The target is the head-tail adaptor protein from Pirellulaceae, possibly one domain of it, and the binder is a nanobody.

Target sequence: MLGVVPMTPAGEFNKRVTYSQLTGVDNHNKKTYSTVGTYWAKVTSSAGGEKPDKHGTQATRVYVVRIRNNGIEPKAEGQLLYKNKTLHIASVFDVDEEGVEWELSCTEVV

Starting nanobody, numbered straight along the chain shown: QVQLQESGGGLVQAGGSLRLSCAASGSIGYIRVMGWYRQAPGKQREFVAISVGEILKYAGSVKGRFTISRDNAKNTVYLQMNSLEPEDTAVYYCNVIYAMEEYWGQGTQVTVSA

Modelled complex:
Amino acid sequence: MLGVVPMTPAGEFNKRVTYSQLTGVDNHNKKTYSTVGTYWAKVTSSAGGEKPDKHGTQATRVYVVRIRNNGIEPKAEGQLLYKNKTLHIASVFDVDEEGVEWELSCTEVV
Amino acid sequence: QVQLQESGGGLVQAGGSLRLSCAASGSIGYIRVMGWYRQAPGKQREFVAISVGEILKYAGSVKGRFTISRDNAKNTVYLQMNSLEPEDTAVYYCNVIYAMEEYWGQGTQVTVSA
Repeated sequence: MLGVVPMTPAGEFNKRVTYSQLTGVDNHNKKTYSTVGTYWAKVTSSAGGEKPDKHGTQATRVYVVRIRNNGIEPKAEGQLLYKNKTLHIASVFDVDEEGVEWELSCTEVV
Repeated sequence: QVQLQESGGGLVQAGGSLRLSCAASGSIGYIRVMGWYRQAPGKQREFVAISVGEILKYAGSVKGRFTISRDNAKNTVYLQMNSLEPEDTAVYYCNVIYAMEEYWGQGTQVTVSA
């Protein structure tokens, strides 16, 4: 048994994401964010998109994103901007606990 | 490599219930992204439910009737399907993202008779 999550080869960080940190809630109970920076990333998305149904449409595509640890610590409840899509960060994982790269599991925000 | 094994499909009358299971195996650790998709004959595969860690998302057509859950110790995801309708008839596929790769099970047939 050795469930090891392999590190991402350097050449595979070829996408751009912009990380924004949750800063609070405004007077209308909307979450507010402050942009922290833009990073090279590897991005994997779930297959298929949501199709319209009789109850309306909801975005359900999931993105898993790897970025290098560059001294910035991304946090759950923050957001990534990727190809004009806003992604909610559901979890943050230090890959192999080595402090080298982060894995972010994200859901698309509609 | 991750191998996925679905089970729990079958034939059921409308209004009935089924519980699907999908066990992930291989030299793997904790899997954060696990979910269910389905494909009816002649249609494209569609999203049903997904677990992203503790966050659960459902397709509108199944919300309130289906419940996704997971057993992290066994790397197993479940789909409890209640109040089944003939429109739920499909092959149900387990889906996992692990180590930046997407994996699919073989699928399990669910047939809901009127």

Every structure and every outcome here is computed, not measured in a laboratory.

## Round 1: Y98M

We begin in CDR3 of the binder. The edit is Y98M, and in the reference Y98 rests against the target's V5, near the start of the target chain. The side chain goes from a large aromatic ring with a polar tip to a flexible, greasy one.

The predicted binding is about level with the reference, so Y98 stays. M98 makes no lasting contact with the target. Elsewhere, the binder's R32 picks up a salt bridge with the target's E103, while a few contacts from F47, K57 and A99 disappear. Perhaps these small gains and losses roughly cancel.

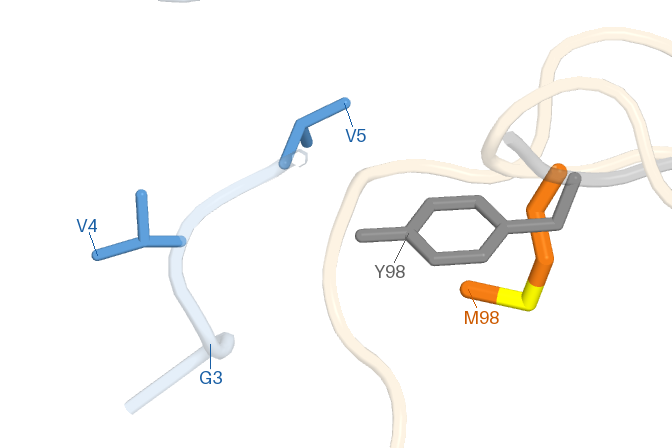
Close-up of Y98M, with the old side chain in gray, the new one in orange and the target's G3, V4 and V5 in blue. In every panel, a dashed line is a polar contact in that particular model; a bond that most other predictions lack is treated as absent in the text.

## Round 2: I50R

Now to CDR2. The edit is I50R, on the same reference. I50 lies against the target's V62, one greasy side chain on another, and the edit puts a long, positively charged side chain there.

This one is expected to hurt, and by a wide margin. The reference keeps I50. The model finds no placement of the variant it can trust, so there are no new contacts to read. A likely reason is that a charge is costly to bury against valine.

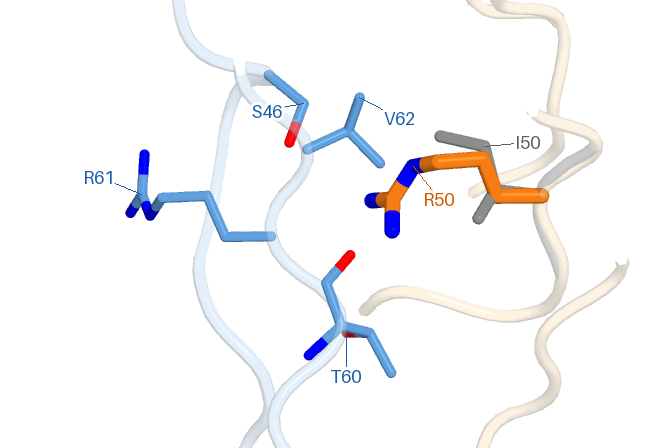
Close-up of I50R, the variant laid onto the earlier design's pose, with the target's S46, T60, R61 and V62.

## Round 3: V52W and I97S

Two edits arrive together. V52W is in CDR2, where V52 touches the target's V62, S105 and T107. I97S is in CDR3, where I97 touches T44, S46 and V64. One side chain becomes much bigger, while the other becomes smaller and polar.

The pair makes a far poorer predicted binder, and the reference is unchanged. Again the model offers no placement worth trusting. The tryptophan may be too bulky, or the serine may give up too much greasy surface. With both changed at once, we can't say which matters more.

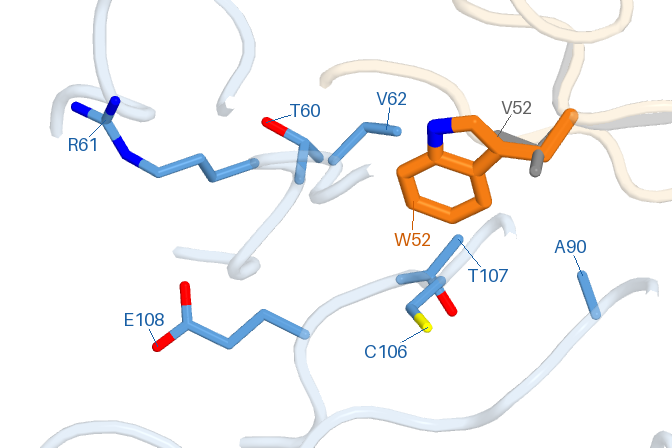
Close-up of V52W, the variant laid onto the earlier design's pose, with the target's T60, R61, V62, A90, C106, T107 and E108.

## Round 4: Y98F

Back to position 98 in CDR3, where the reference still has its tyrosine against the target's V5. The edit is Y98F, which keeps the aromatic ring and removes only the hydroxyl group.

The model sees no real difference in predicted binding, and Y98 remains. F98 only grazes V5, while the binder's I28 gains a contact with the target's G3. Since methionine also came out level here, the reference's contact with V5 probably isn't worth much by itself.

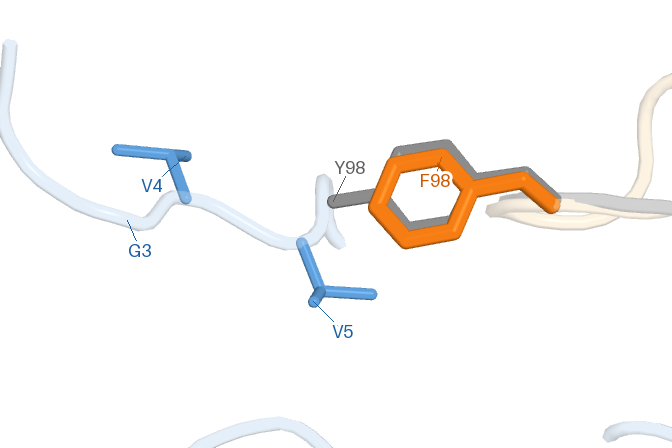
Close-up of Y98F, with the target's G3, V4 and V5.

## Round 5: A59K

The next edit is A59K, at the end of CDR2. A59 is a small side chain that makes only slight contact with the target's D53. Lysine is longer and carries a positive charge, and D53 carries a negative one.

On paper that is an attractive pairing. The prediction, though, is a draw, and the reference keeps A59. K59 finds no steady partner on the target, and I97 loses its contact with S46. One reading is that a flexible, charged side chain can stay in water here, at little cost and little benefit.

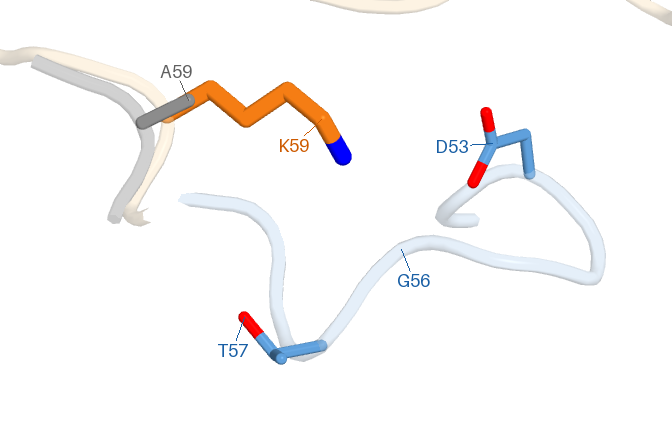
Close-up of A59K, with the target's D53, G56 and T57.

## Round 6: S27W

In CDR1, the edit is S27W. The serine in the reference just brushes the target's G3. Tryptophan is the largest side chain available, and aromatic as well.

Predicted binding hardly moves, so S27 stays in place. W27 makes no lasting contact with the target. A big ring can only add greasy contact if there is a surface for it to lie on, and the model shows none within reach here.

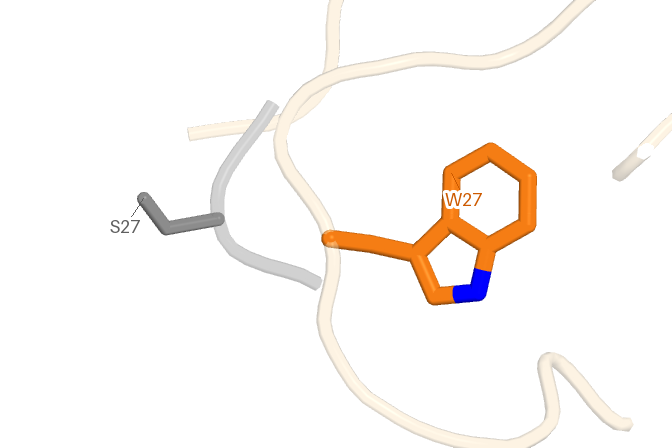
Close-up of S27W, the old binder laid onto the new pose, with no target residue close enough to be drawn.

## Round 7: V52I

Here position 52 in CDR2 is changed alone. The edit is V52I, which adds one carbon to a side chain that touches the target's V62, S105 and T107.

The variant is on a par with the reference in predicted binding, and V52 is kept. I52 holds on to V62 but no longer makes the contacts with S105 and T107, and Y98 loses V5 as well. Both side chains are greasy and of similar size, which may be why the swap is tolerated.

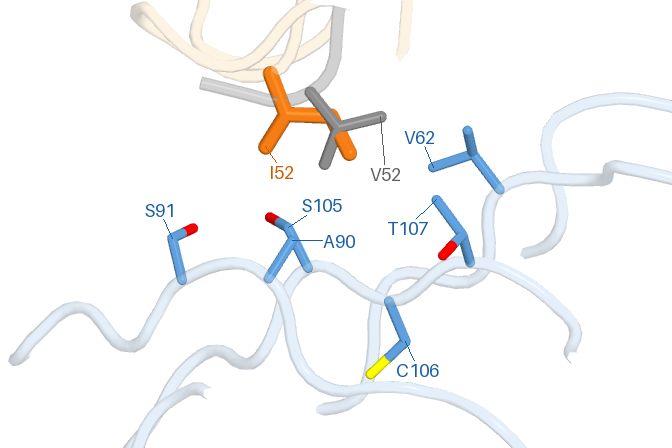
Close-up of V52I, with the target's V62, A90, S91, S105, C106 and T107.

## Round 8: R32T

We return to CDR1 for R32T. In the reference, R32 lies against the target's F93. The edit trades a long, charged side chain for a short, polar one without charge.

This edit is expected to help: the variant is a better predicted binder, and it becomes the new reference. T32 now forms a hydrogen bond to the target's S105. A small polar side chain probably suits this spot, with its serine close by, better than a long charged one.

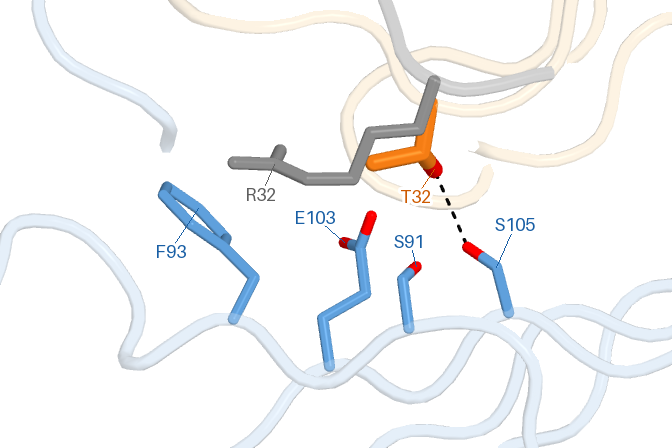
Close-up of R32T, with the target's S91, F93, E103 and S105.

## Round 9: A99Y

From here the reference carries T32. The edit is A99Y, in CDR3. A99 is small and touches the target's P6, and tyrosine brings a large aromatic ring to the same place.

The model expects this to hurt badly, and A99 stays. It can't place the variant with any confidence, so no contact of Y99 can be relied on. The likely problem is size, since a bulky ring may not fit where alanine does.

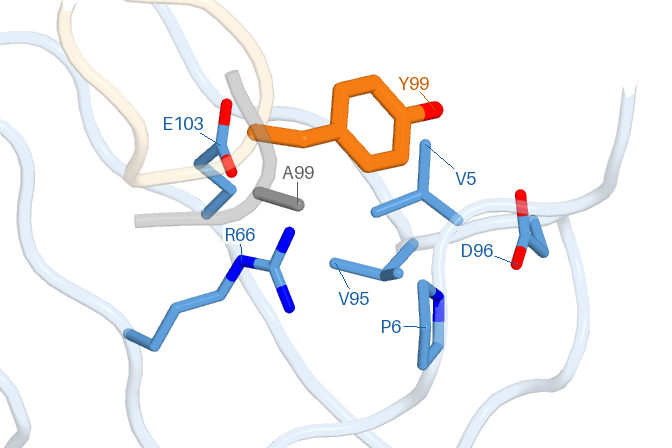
Close-up of A99Y, with the target's V5, P6, R66, V95, D96 and E103.

## Round 10: M100Y

One residue along in CDR3, the edit is M100Y. M100 has the broadest set of contacts in the loop: its side chain reaches the target's K42, V43, T44, V64, V65 and R66, and its backbone hydrogen-bonds to T44.

The result is a much poorer predicted binder, and M100 stays in the reference. No reliable placement emerges for Y100. Tyrosine is greasy in part, but it is also rigid and bulky, and perhaps it can't follow this surface as a flexible methionine does.

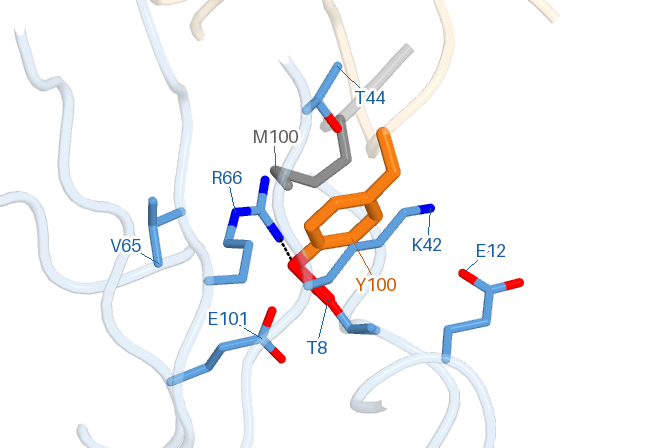
Close-up of M100Y, with the target's T8, E12, K42, T44, V65, R66 and E101.

## Round 11: A59R

Position 59 in CDR2 comes up again, this time with A59R. In the current reference, A59 just touches the target's E50. Arginine is long and positively charged, and E50 is negative.

R59 does form a salt bridge with E50. Even so, the predicted binding is no better and no worse than before, and the reference keeps A59. A likely reason is that a charge pairing with the target must first give up some of its contact with water, which can cancel the gain.

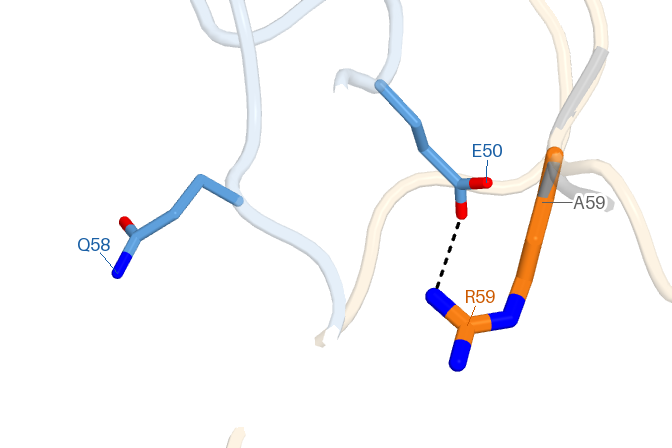
Close-up of A59R, with the target's E50 and Q58.

## Round 12: Y98N

The edit is Y98N, in CDR3. In the current reference Y98 does more than it did at the start: it touches the target's V5 and P6, and its side chain hydrogen-bonds to the backbone of V4. Asparagine is smaller, polar and not aromatic.

This variant falls far behind the reference in the prediction, so Y98 remains. The model can't settle on where the binder sits. Methionine and phenylalanine both held level here, so what asparagine lacks is probably greasy bulk.

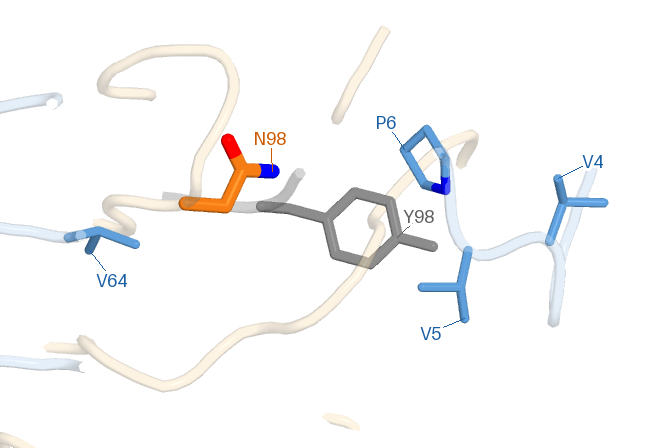
Close-up of Y98N, with the target's V4, V5, P6 and V64.

## Round 13: M100N

At position 100 in CDR3, the edit is M100N. The methionine still spans the target's K42, V43, T44, V64, V65 and R66, with its backbone bonded to T44. The new side chain is short and polar.

Predicted binding drops sharply, and M100 is kept. The binder also takes up a different pose, in which N100 touches the target's V109, so its contacts can't be matched one for one with the old ones. Asparagine probably offers too little greasy surface to hold the original placement.

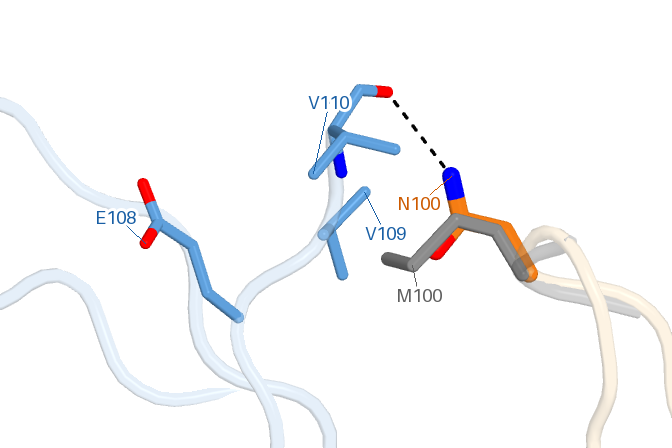
Close-up of M100N, the old binder laid onto the new pose, with the target's E108, V109 and V110.

## Round 14: K57L and N95K

Another pair. K57L is in CDR2, where K57 lies along the target's T107. N95K is in CDR3, where N95 has no steady contact with the target. So a positive charge leaves one loop and another enters a different loop.

Together they make a better predicted binder, and both are carried forward. L57 now touches the target's G49, and K95 hydrogen-bonds to S46. T32 shifts its contact from S105 to E103. Losing a charge at 57 and gaining a polar reach at 95 may each contribute, but no round separates them.

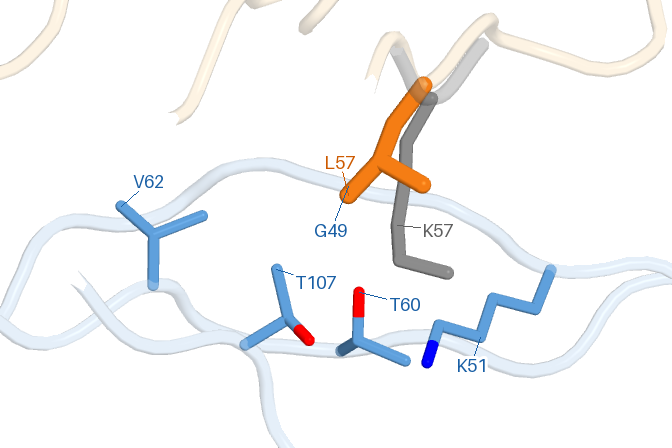
Close-up of K57L, with the target's G49, K51, T60, V62 and T107.

## Round 15: G53A

The reference now holds T32, L57 and K95. The edit is G53A, in CDR2. Glycine has no side chain, and G53 only grazes the target's S91. Alanine adds a single methyl group.

That small addition is expected to help, and A53 joins the reference. It rests on the target's A90, T32 is back on S105, and F47 gains a contact with A47, although Y98 gives up its bond to V4. The likely gain is a little more greasy contact, from a group small enough to fit.

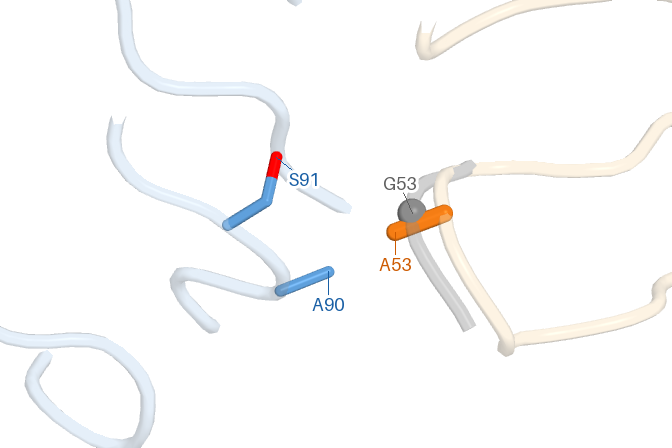
Close-up of G53A, with the target's A90 and S91.

## Round 16: I97L

In CDR3, the edit is I97L. I97 lies against the target's T44 and V64. Leucine has the same number of atoms and is just as greasy, but it branches at a different point.

For such a mild swap, the predicted loss is large, and I97 stays. L97 still touches both T44 and V64. Around it, T32 moves from S105 to E103, Y37 loses its bond to S46, and V52 loses S105. Those shifts may be part of the story, but the contacts don't fully explain so big a drop.

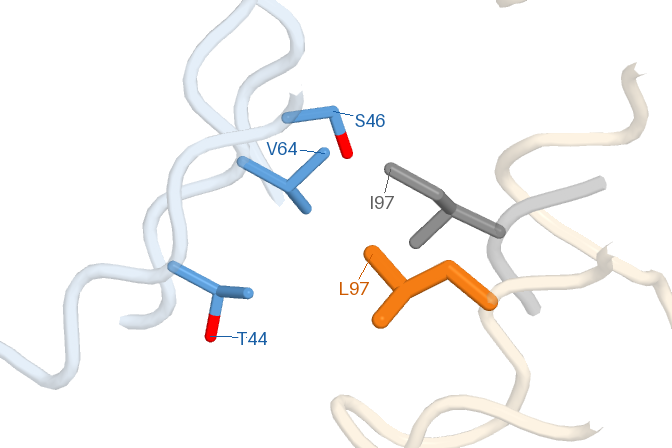
Close-up of I97L, with the target's T44, S46 and V64.

## Round 17: I50F

The edit is I50F, in CDR2, where I50 sits on the target's V62. Phenylalanine is greasy too, but larger and aromatic.

It proves a far poorer predicted binder, and the reference keeps I50. F50 actually gains a contact, touching S46 as well as V62. Its neighbors do less well: F47 loses A47, V52 loses C106, and L57 loses G49. Perhaps the larger ring crowds the side chains around it.

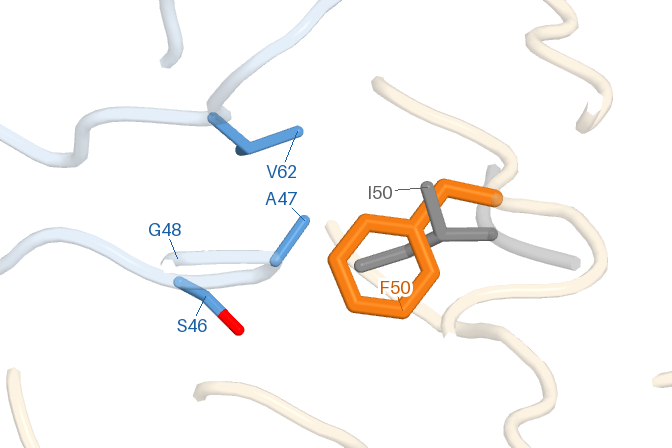
Close-up of I50F, with the target's S46, A47, G48 and V62.

## Where the design ends up

The last reference is the best design overall. It carries R32T, G53A, K57L and N95K, and it is a far better predicted binder than the starting nanobody.

Final nanobody: QVQLQESGGGLVQAGGSLRLSCAASGSIGYITVMGWYRQAPGKQREFVAISVAEILLYAGSVKGRFTISRDNAKNTVYLQMNSLEPEDTAVYYCKVIYAMEEYWGQGTQVTVSA

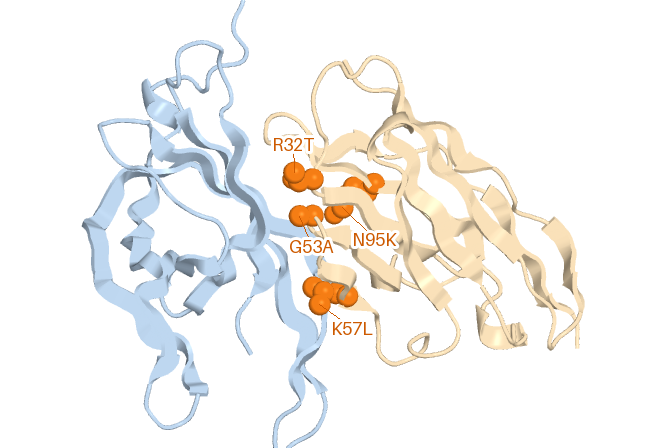
The whole final complex, with the target in pale blue, the binder in pale orange and the side chains that differ from the start as orange spheres.

## What this target wants from a binder

The predictions favor a greasy center of closely fitted side chains. I50 on the target's V62, I97 on T44 and V64, and M100 across K42, V43 and V64 to R66 carry much of it, and every replacement tried alone at these three positions is predicted to be far worse. At 50, neither charge nor a larger ring is favored. At 97, even leucine falls short. At 100, a flexible, greasy side chain is preferred to tyrosine or asparagine.

Position 52 accepts valine or isoleucine. Tryptophan was tried there only alongside I97S, so its own effect is unknown. Position 99 favors a small residue over tyrosine, and 98 tolerates tyrosine, phenylalanine or methionine but not asparagine.

Around that center, modest changes are expected to help: a short polar threonine at 32, near S105, and a methyl group at 53, against A90. Leucine at 57 and lysine at 95 are favored as a pair, with their shares unknown. At the edge, positions 27 and 59 gain nothing predicted from bulk or positive charge, even when a salt bridge forms.

So the predictions favor keeping the greasy core as it is, avoiding charge or extra bulk there, and looking for small, well-fitted gains around it.